# Substitutions in a minibinder designed against parvalbumin

The target was parvalbumin from teleost fish.

Target sequence: LGHTHTLSLSHTHTHTHTHTHTHTEEKNNAFSPTVVKMSLTSILSADAIENAVKDCQAPDSFCYKKFFQLCGLSQKSPQEVKDVFCIIDEDNSGFIEEAELKFFLQRFFPGARTLTEKEIKSLLTAADDDSDGRIGVDEFQTMVLS

Starting binder sequence: GAEARRRAREIIRRTDAEVDEIIRRALREGTLAAKKAGRRAIRRVRYEEVKRILAIFREAGMEEEGKEVLRVVRDDTFQKIDDLMNN

Backbone model:
């Protein structure tokens, strides 16, 4: 009878291993790749990111295909592209909303400029299959890898 | 605290039931068009869920816990959509 303990209660509880602060870095010793608190630079070269942002410093010079090529994302596996999406999806909503798209470059490089309205529209036209003003993970993967 | 969690769990439970029904209908029809329509519907109901959950946790001063709850919901949704599109 442990079945009478509702799975939803245990399911909604994040496992308490977060206060097993004992040496979480040791799991990195060789065998714990799943413990990655994913940083963008664990997937993409910091230099490549900086170069990609530098290439489109001028307003209206951002081209998403060129950006993804320069920063290295277009050469990554679909799973790696999904991982990057999850990193830049800072609210964990599963979406990048139109109102947030002006900060797109800043998700990759915090000092980057905001996108112009023209650039935002171009990005949405490329990615937003539903015309709902937001980009989901599979739209992002398609945009990056196509 | 406990009230925000209770409200969020109820919203998640109801939305999961909606998502499961959408999946069931799309798989019953079985065409690529039906699966794509199902994926769109799942995204729509999950987006409304996200807004409600964020509001609940922000109102309670528990924004970081809300983000963690949303991470779990998001990852589950990704898996369900993958299963739908690959079956």
């Amino acid at each position: 009878l442990g079945h009478t303990h509702t799975l939803s209660l245990s399911h909604t509880h994040t496992h308490t291993h977060t206060h097993t602060h004992t040496h979480t870095e040791e799991k990195n010793n060789a065998f714990s790749p799943t413990v990655v608190k994913m940083s963008l630079t664990s997937i993409l070269s910091a230099d490549a990111i900086e170069n990609a942002v530098k290439d489109c410093q001028a307003p209206d010079s951002f081209c998403y295909k060129k950006f993804f090529q320069l920063c290295g994302l277009s050469q990554k596996s679909p799973q790696e592209v999904k991982d990057v999406f999850c990193i830049i999806d800072e609210d964990n909503s599963g979406f990048i909303e139109e109102a947030e798209l002006k900060f797109f470059l800043q998700r990759f490089f915090p000092g980057a400029r905001t996108l112009t309205e023209k650039e935002i529209k171009s990005l949405l036209t490329a990615a937003d299959d539903d015309s709902d003003g937001r980009i989901g993970v599979d739209e992002f993967q398609t945009m990056v890898l196509s | 605290g406990a009230e925000a969690r209770r409200r969020a769990r109820e919203i998640i439970r109801r939305t999961d039931a909606e998502v499961d029904e959408i999946i069931r209908r799309a798989l019953r029809e079985g065409t690529l068009a039906a699966k794509k329509a199902g994926r769109r519907a799942i995204r729509r109901v999950r987006y409304e869920e996200v807004k409600r959950i964020l509001a609940i946790f922000r109102e309670a001063g528990m924004e970081e816990e809300g983000k963690e709850v949303l991470r779990v919901v998001r990852d589950d949704t990704f898996q369900k959509i993958d299963d739908l599109m690959n079956n």

The structures and outcomes described here are predictions from a model, and none has been checked by experiment.

1. F78W, in helix 3 of the binder, ranked about level with the starting design. The phenylalanine had rested against target residues K82, F85, C86 and V137, a largely nonpolar patch. Tryptophan reached the same residues, although the binder shifted its position. The patch appeared to accommodate a larger aromatic ring without rewarding it, and the starting design remained the current lead.

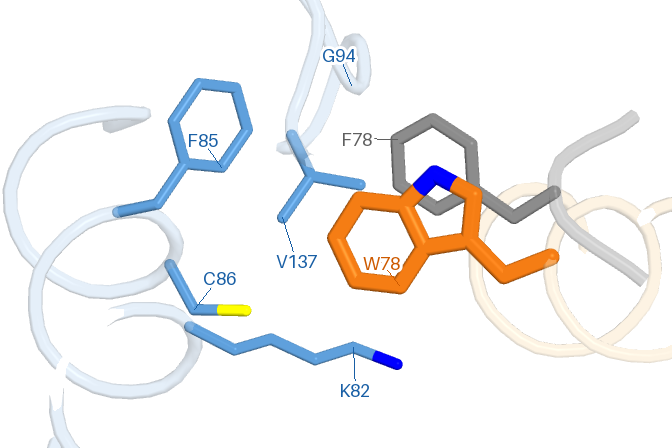
F78W beside target K82, F85, C86 and V137, with the old side chain in gray, the new one in orange and the target residues in blue. Dashes in these pictures mark polar contacts in a single prediction; the discussion ignores those that don't recur across predictions.

2. F78L scored below the current lead and was set aside. With leucine replacing the ring that had met target K82, F85, C86 and V137, the binder could not be placed reliably on the target. Since tryptophan had been tolerated, hydrophobic character alone was probably insufficient here: the patch seemed to need a broad, flat side chain.

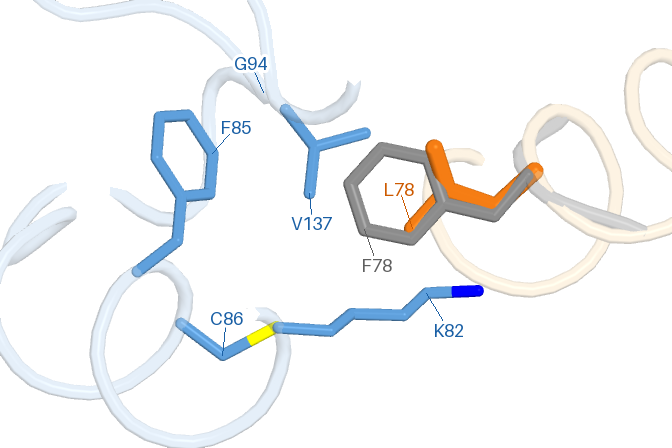
F78L shown with target K82, F85, C86 and V137.

3. F78R was computed to be unfavorable, and F78 was retained. This variant also lacked a dependable model of the complex. Arginine is long and ends in a flat group, but that group is charged, a plausible mismatch with nonpolar F85 and V137 and with positively charged K82 on the target.

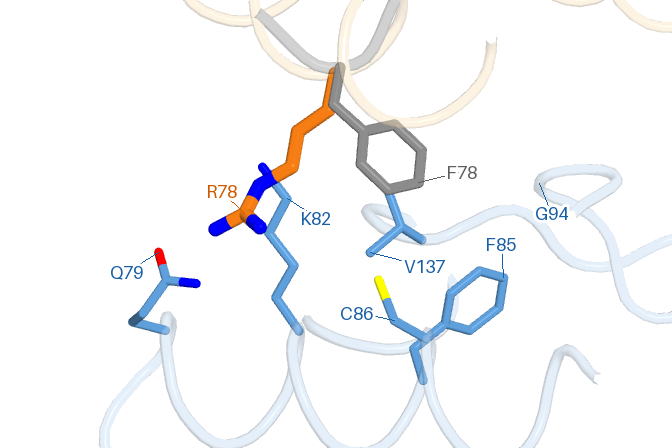
F78R among target Q79, K82, F85, C86 and V137.

4. R40K, in helix 2, ranked higher and became the current lead. Arginine had lain against target D130, and lysine did the same, keeping a positive charge near this acidic residue while the binder shifted. The smaller end group of lysine may have allowed a better fit, but the contacts themselves did not explain the gain.

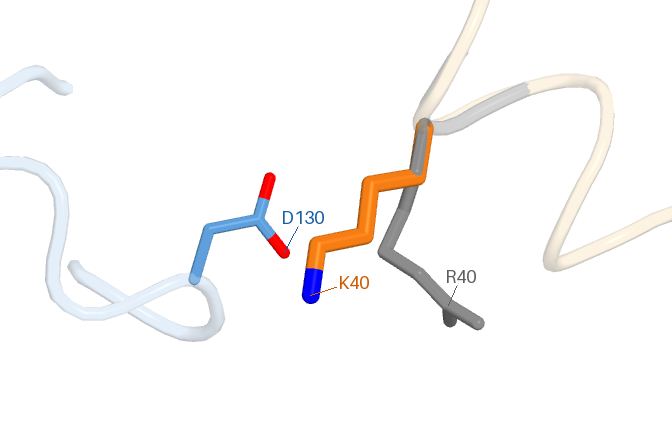
R40K next to target D130.

5. R13N, in helix 1, left the ranking essentially unchanged and was not carried forward. Neither arginine nor asparagine made a consistent contact with the target. The binder moved, and its R43 settled against target E139, already its salt-bridge partner. The charge at position 13 apparently mattered little.

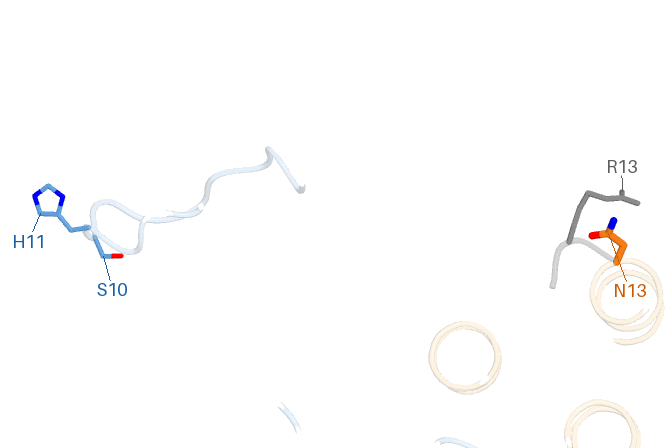
R13N with target S10 and H11.

6. R74H, in helix 3, scored far below the current lead and was dropped. The arginine had formed a salt bridge with target D89 and a hydrogen bond with N92, while lying against C86, N92 and G94. With histidine, no reliable arrangement of the two proteins emerged. Shorter and mostly uncharged at neutral pH, histidine probably supplied neither the reach nor the charge suited to this acidic loop.

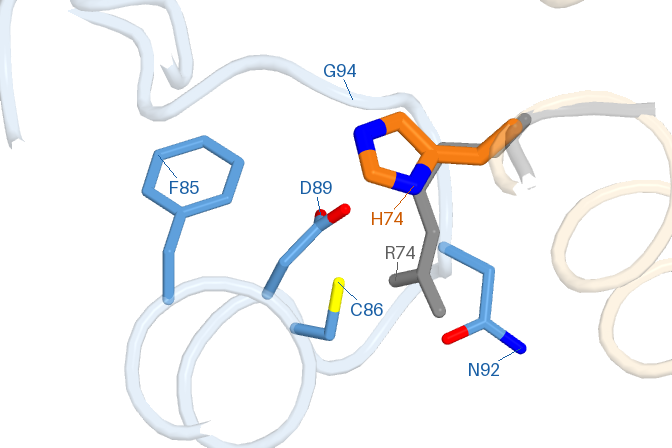
R74H beside target C86, D89, N92 and G94.

7. R39K, in helix 2, was computed to be favorable, and it joined R40K in the current lead. Arginine had made a salt bridge with target D138. Lysine preserved that bridge and also fitted closely against D138 as the binder repositioned. The benefit may have come from snugger packing with no sacrifice of charge pairing.

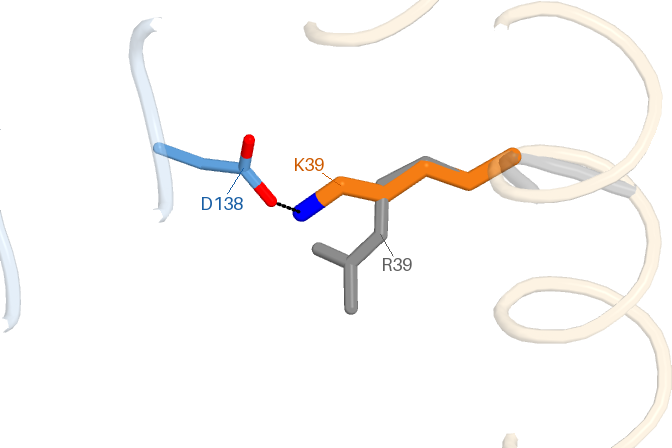
R39K next to target D138.

8. Y47G, in helix 2, ranked about the same as the current lead, which kept its tyrosine. That side chain had covered target F95, E97 and R134 and formed a hydrogen bond with E97, whereas glycine only grazed F95 and R134. In the shifted complex, binder L54 gained contact with target D91, binder R43 lost contact with target F95, and binder K51 approached the like charge of target R134. The rearrangement may have offset the missing ring, although these mixed changes gave no clear explanation.

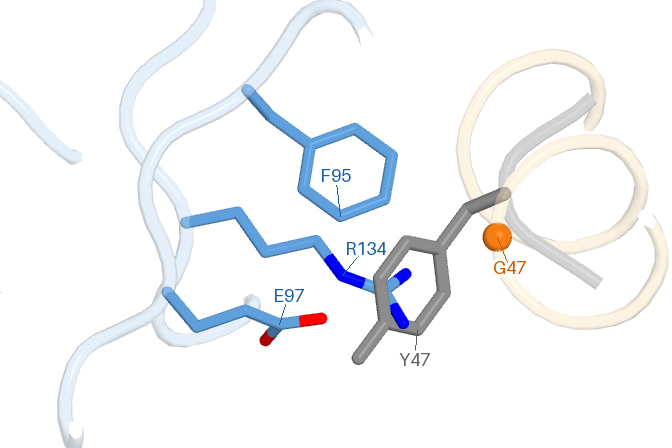
Y47G with target F95, E97 and R134.

9. R43F, also in helix 2, ranked far lower and was discarded. The arginine had leaned on target F95 and made salt bridges with D138 and E139. Phenylalanine could in principle pair with the F95 ring, but it offers no charge to the acidic residues. Loss of that pairing was a likely reason why the variant had no well-defined position on the target.

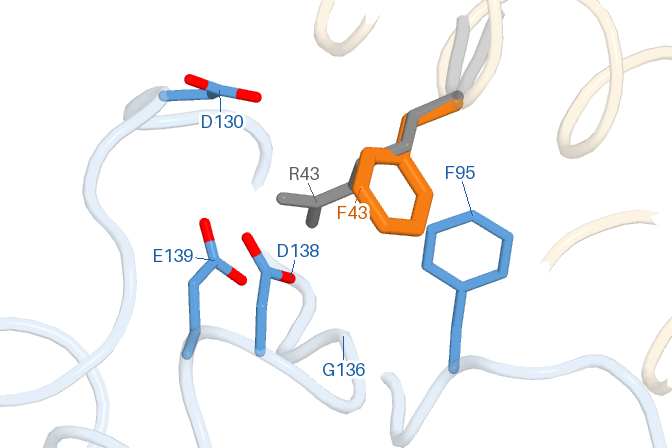
R43F among target F95, D130, D138 and E139.

10. R9W, in helix 1, was computed to be roughly neutral and was not adopted. The binder shifted, but neither side chain engaged the target consistently. A large hydrophobic ring seemed to offer nothing where it had no steady partner.

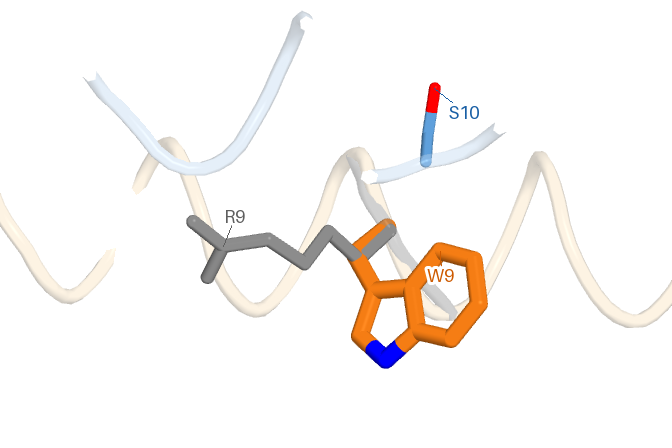
R9W shown with target S10.

11. R74Y was computed to be strongly unfavorable, so R74 stayed. Where arginine had linked helix 3 to target D89 and N92, tyrosine left the placement of the binder uncertain. Tyrosine is longer than histidine and can donate a hydrogen bond, yet it cannot form a salt bridge with D89. Together, the two substitutions suggested that this site favored a flexible, positively charged side chain over a ring.

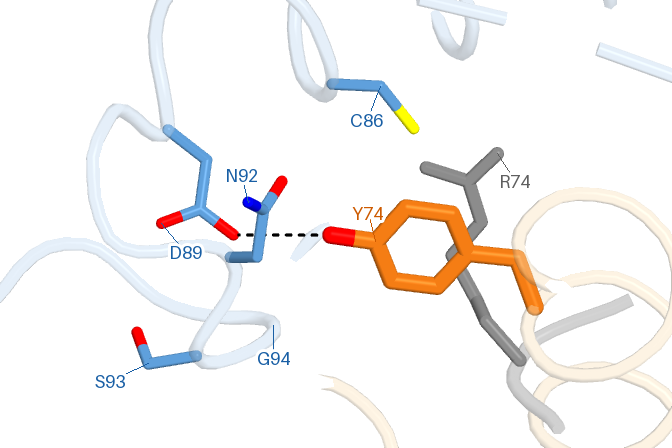
R74Y beside target C86, D89, N92, S93 and G94.

12. D16T, in helix 1, scored on a par with the current lead and was not kept. Neither aspartate nor threonine held a lasting contact with the target, although the modelled complex shifted. The negative charge at this position appeared dispensable when the replacement was small and polar.

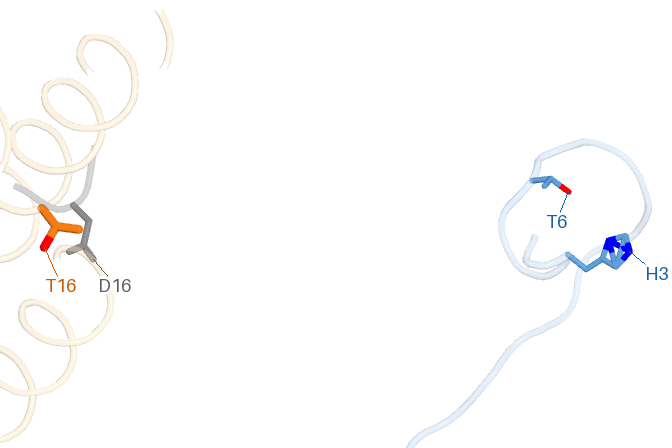
D16T with target H3 and T6.

13. F78R, now made in the binder carrying K39 and K40, ranked far lower than the current lead and was again rejected. In this background the phenylalanine touched target K82, F85 and V137, and the arginine variant could not be positioned with confidence. The apparent mismatch between a positive charge and this largely nonpolar patch thus persisted after the changes in helix 2.

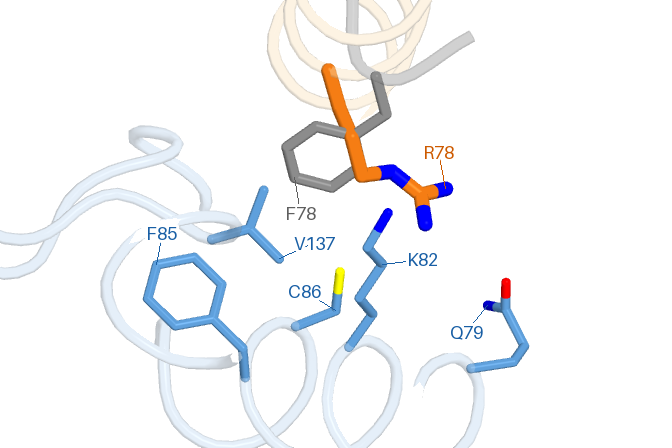
F78R shown with target Q79, K82, F85, C86 and V137.

14. R71N, in helix 3, scored far below the current lead, and R71 was preserved. The arginine had lain along target N92 without a salt bridge or hydrogen bond, yet its replacement gave no trustworthy complex. Asparagine may have been too short to keep that contact, and its low helix propensity may have unsettled the helix that also carries R74 and F78. The N92 contact alone did not account for so large a loss.

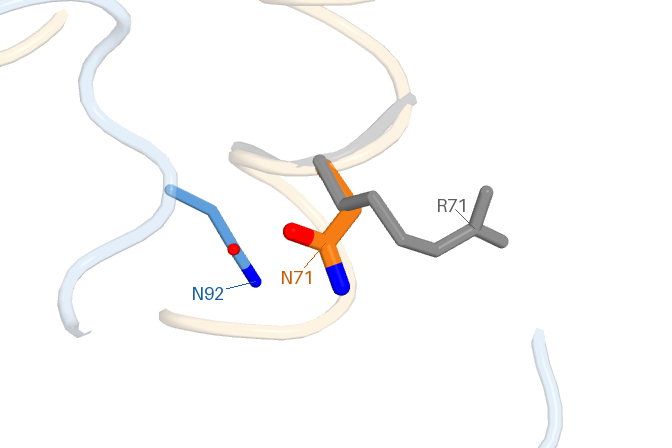
R71N next to target N92.

15. Y47W scored above the current lead and was carried forward with K39 and K40. Tryptophan lay across target F95, E97 and R134, as tyrosine had, but lacked the hydrogen bond to E97. Its broader ring may have covered the aromatic F95 and the carbon stems of E97 and R134 more effectively. Given that glycine had been tolerated, tyrosine had probably contributed little net benefit at a site with room for better packing.

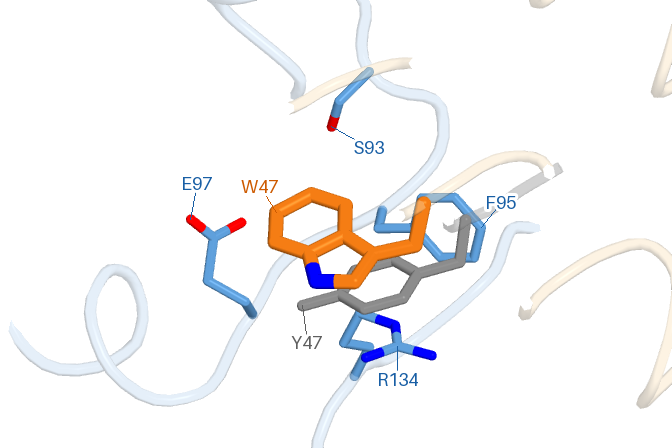
Y47W beside target S93, F95, E97 and R134.

16. D16Y, in helix 1, was computed to be strongly unfavorable, and the current lead stood. Aspartate had made no consistent contact, whereas tyrosine reached target H5 and the binder shifted. Because threonine had been neutral, the bulk of the ring was a more likely cause than the lost charge, perhaps by encouraging a poorer orientation. The new contact did not itself explain the decline.

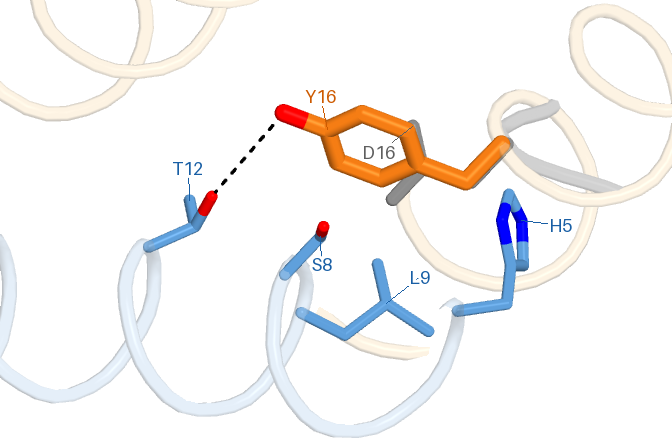
D16Y with target H5, S8, L9 and T12.

The best design overall was variant 15, which combined R39K, R40K and Y47W. It ranked far higher than the starting design, and its interface was predicted with moderate confidence.

Final binder sequence: GAEARRRAREIIRRTDAEVDEIIRRALREGTLAAKKAGKKAIRRVRWEEVKRILAIFREAGMEEEGKEVLRVVRDDTFQKIDDLMNN

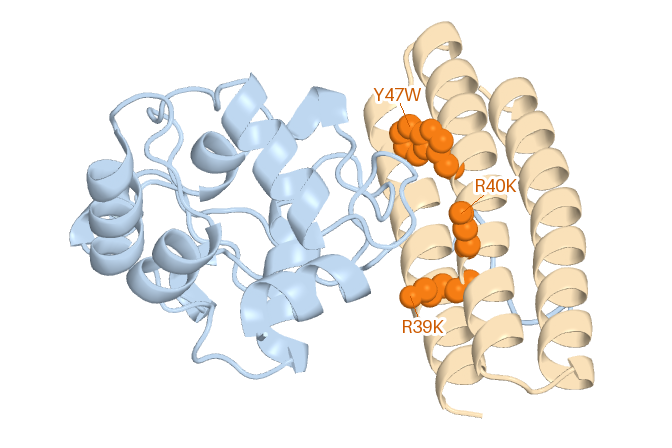
The whole final complex, with the target in pale blue, the binder in pale orange and the substituted side chains K39, K40 and W47 as orange spheres.

The predictions favored a binder that met this target through helices 2 and 3, with positive side chains facing acidic residues and aromatic rings covering the less polar patches. On helix 2, lysine was preferred to arginine at positions 39 and 40, opposite target D138 and D130. Position 43 was well served by arginine, which in the final model touched target F95 and formed salt bridges with D130, D138 and E139. Tryptophan was the best residue tried at position 47, over target F95, E97 and R134.

On helix 3, the predictions favored arginine at position 71 against target N92, arginine at position 74 reaching target D89 and N92, and phenylalanine or tryptophan at position 78 in the patch around target F85 and V137. Binder V50, K67, V69 and L70, along with a salt bridge from binder D82 to target K82, completed the modelled interface but were never varied.

The substitutions to avoid, by these predictions, were rings in place of binder R43 or R74, asparagine at position 71, leucine or arginine at position 78, and tyrosine at position 16. None of the helix 1 substitutions improved the ranking, even when one added a contact with the target.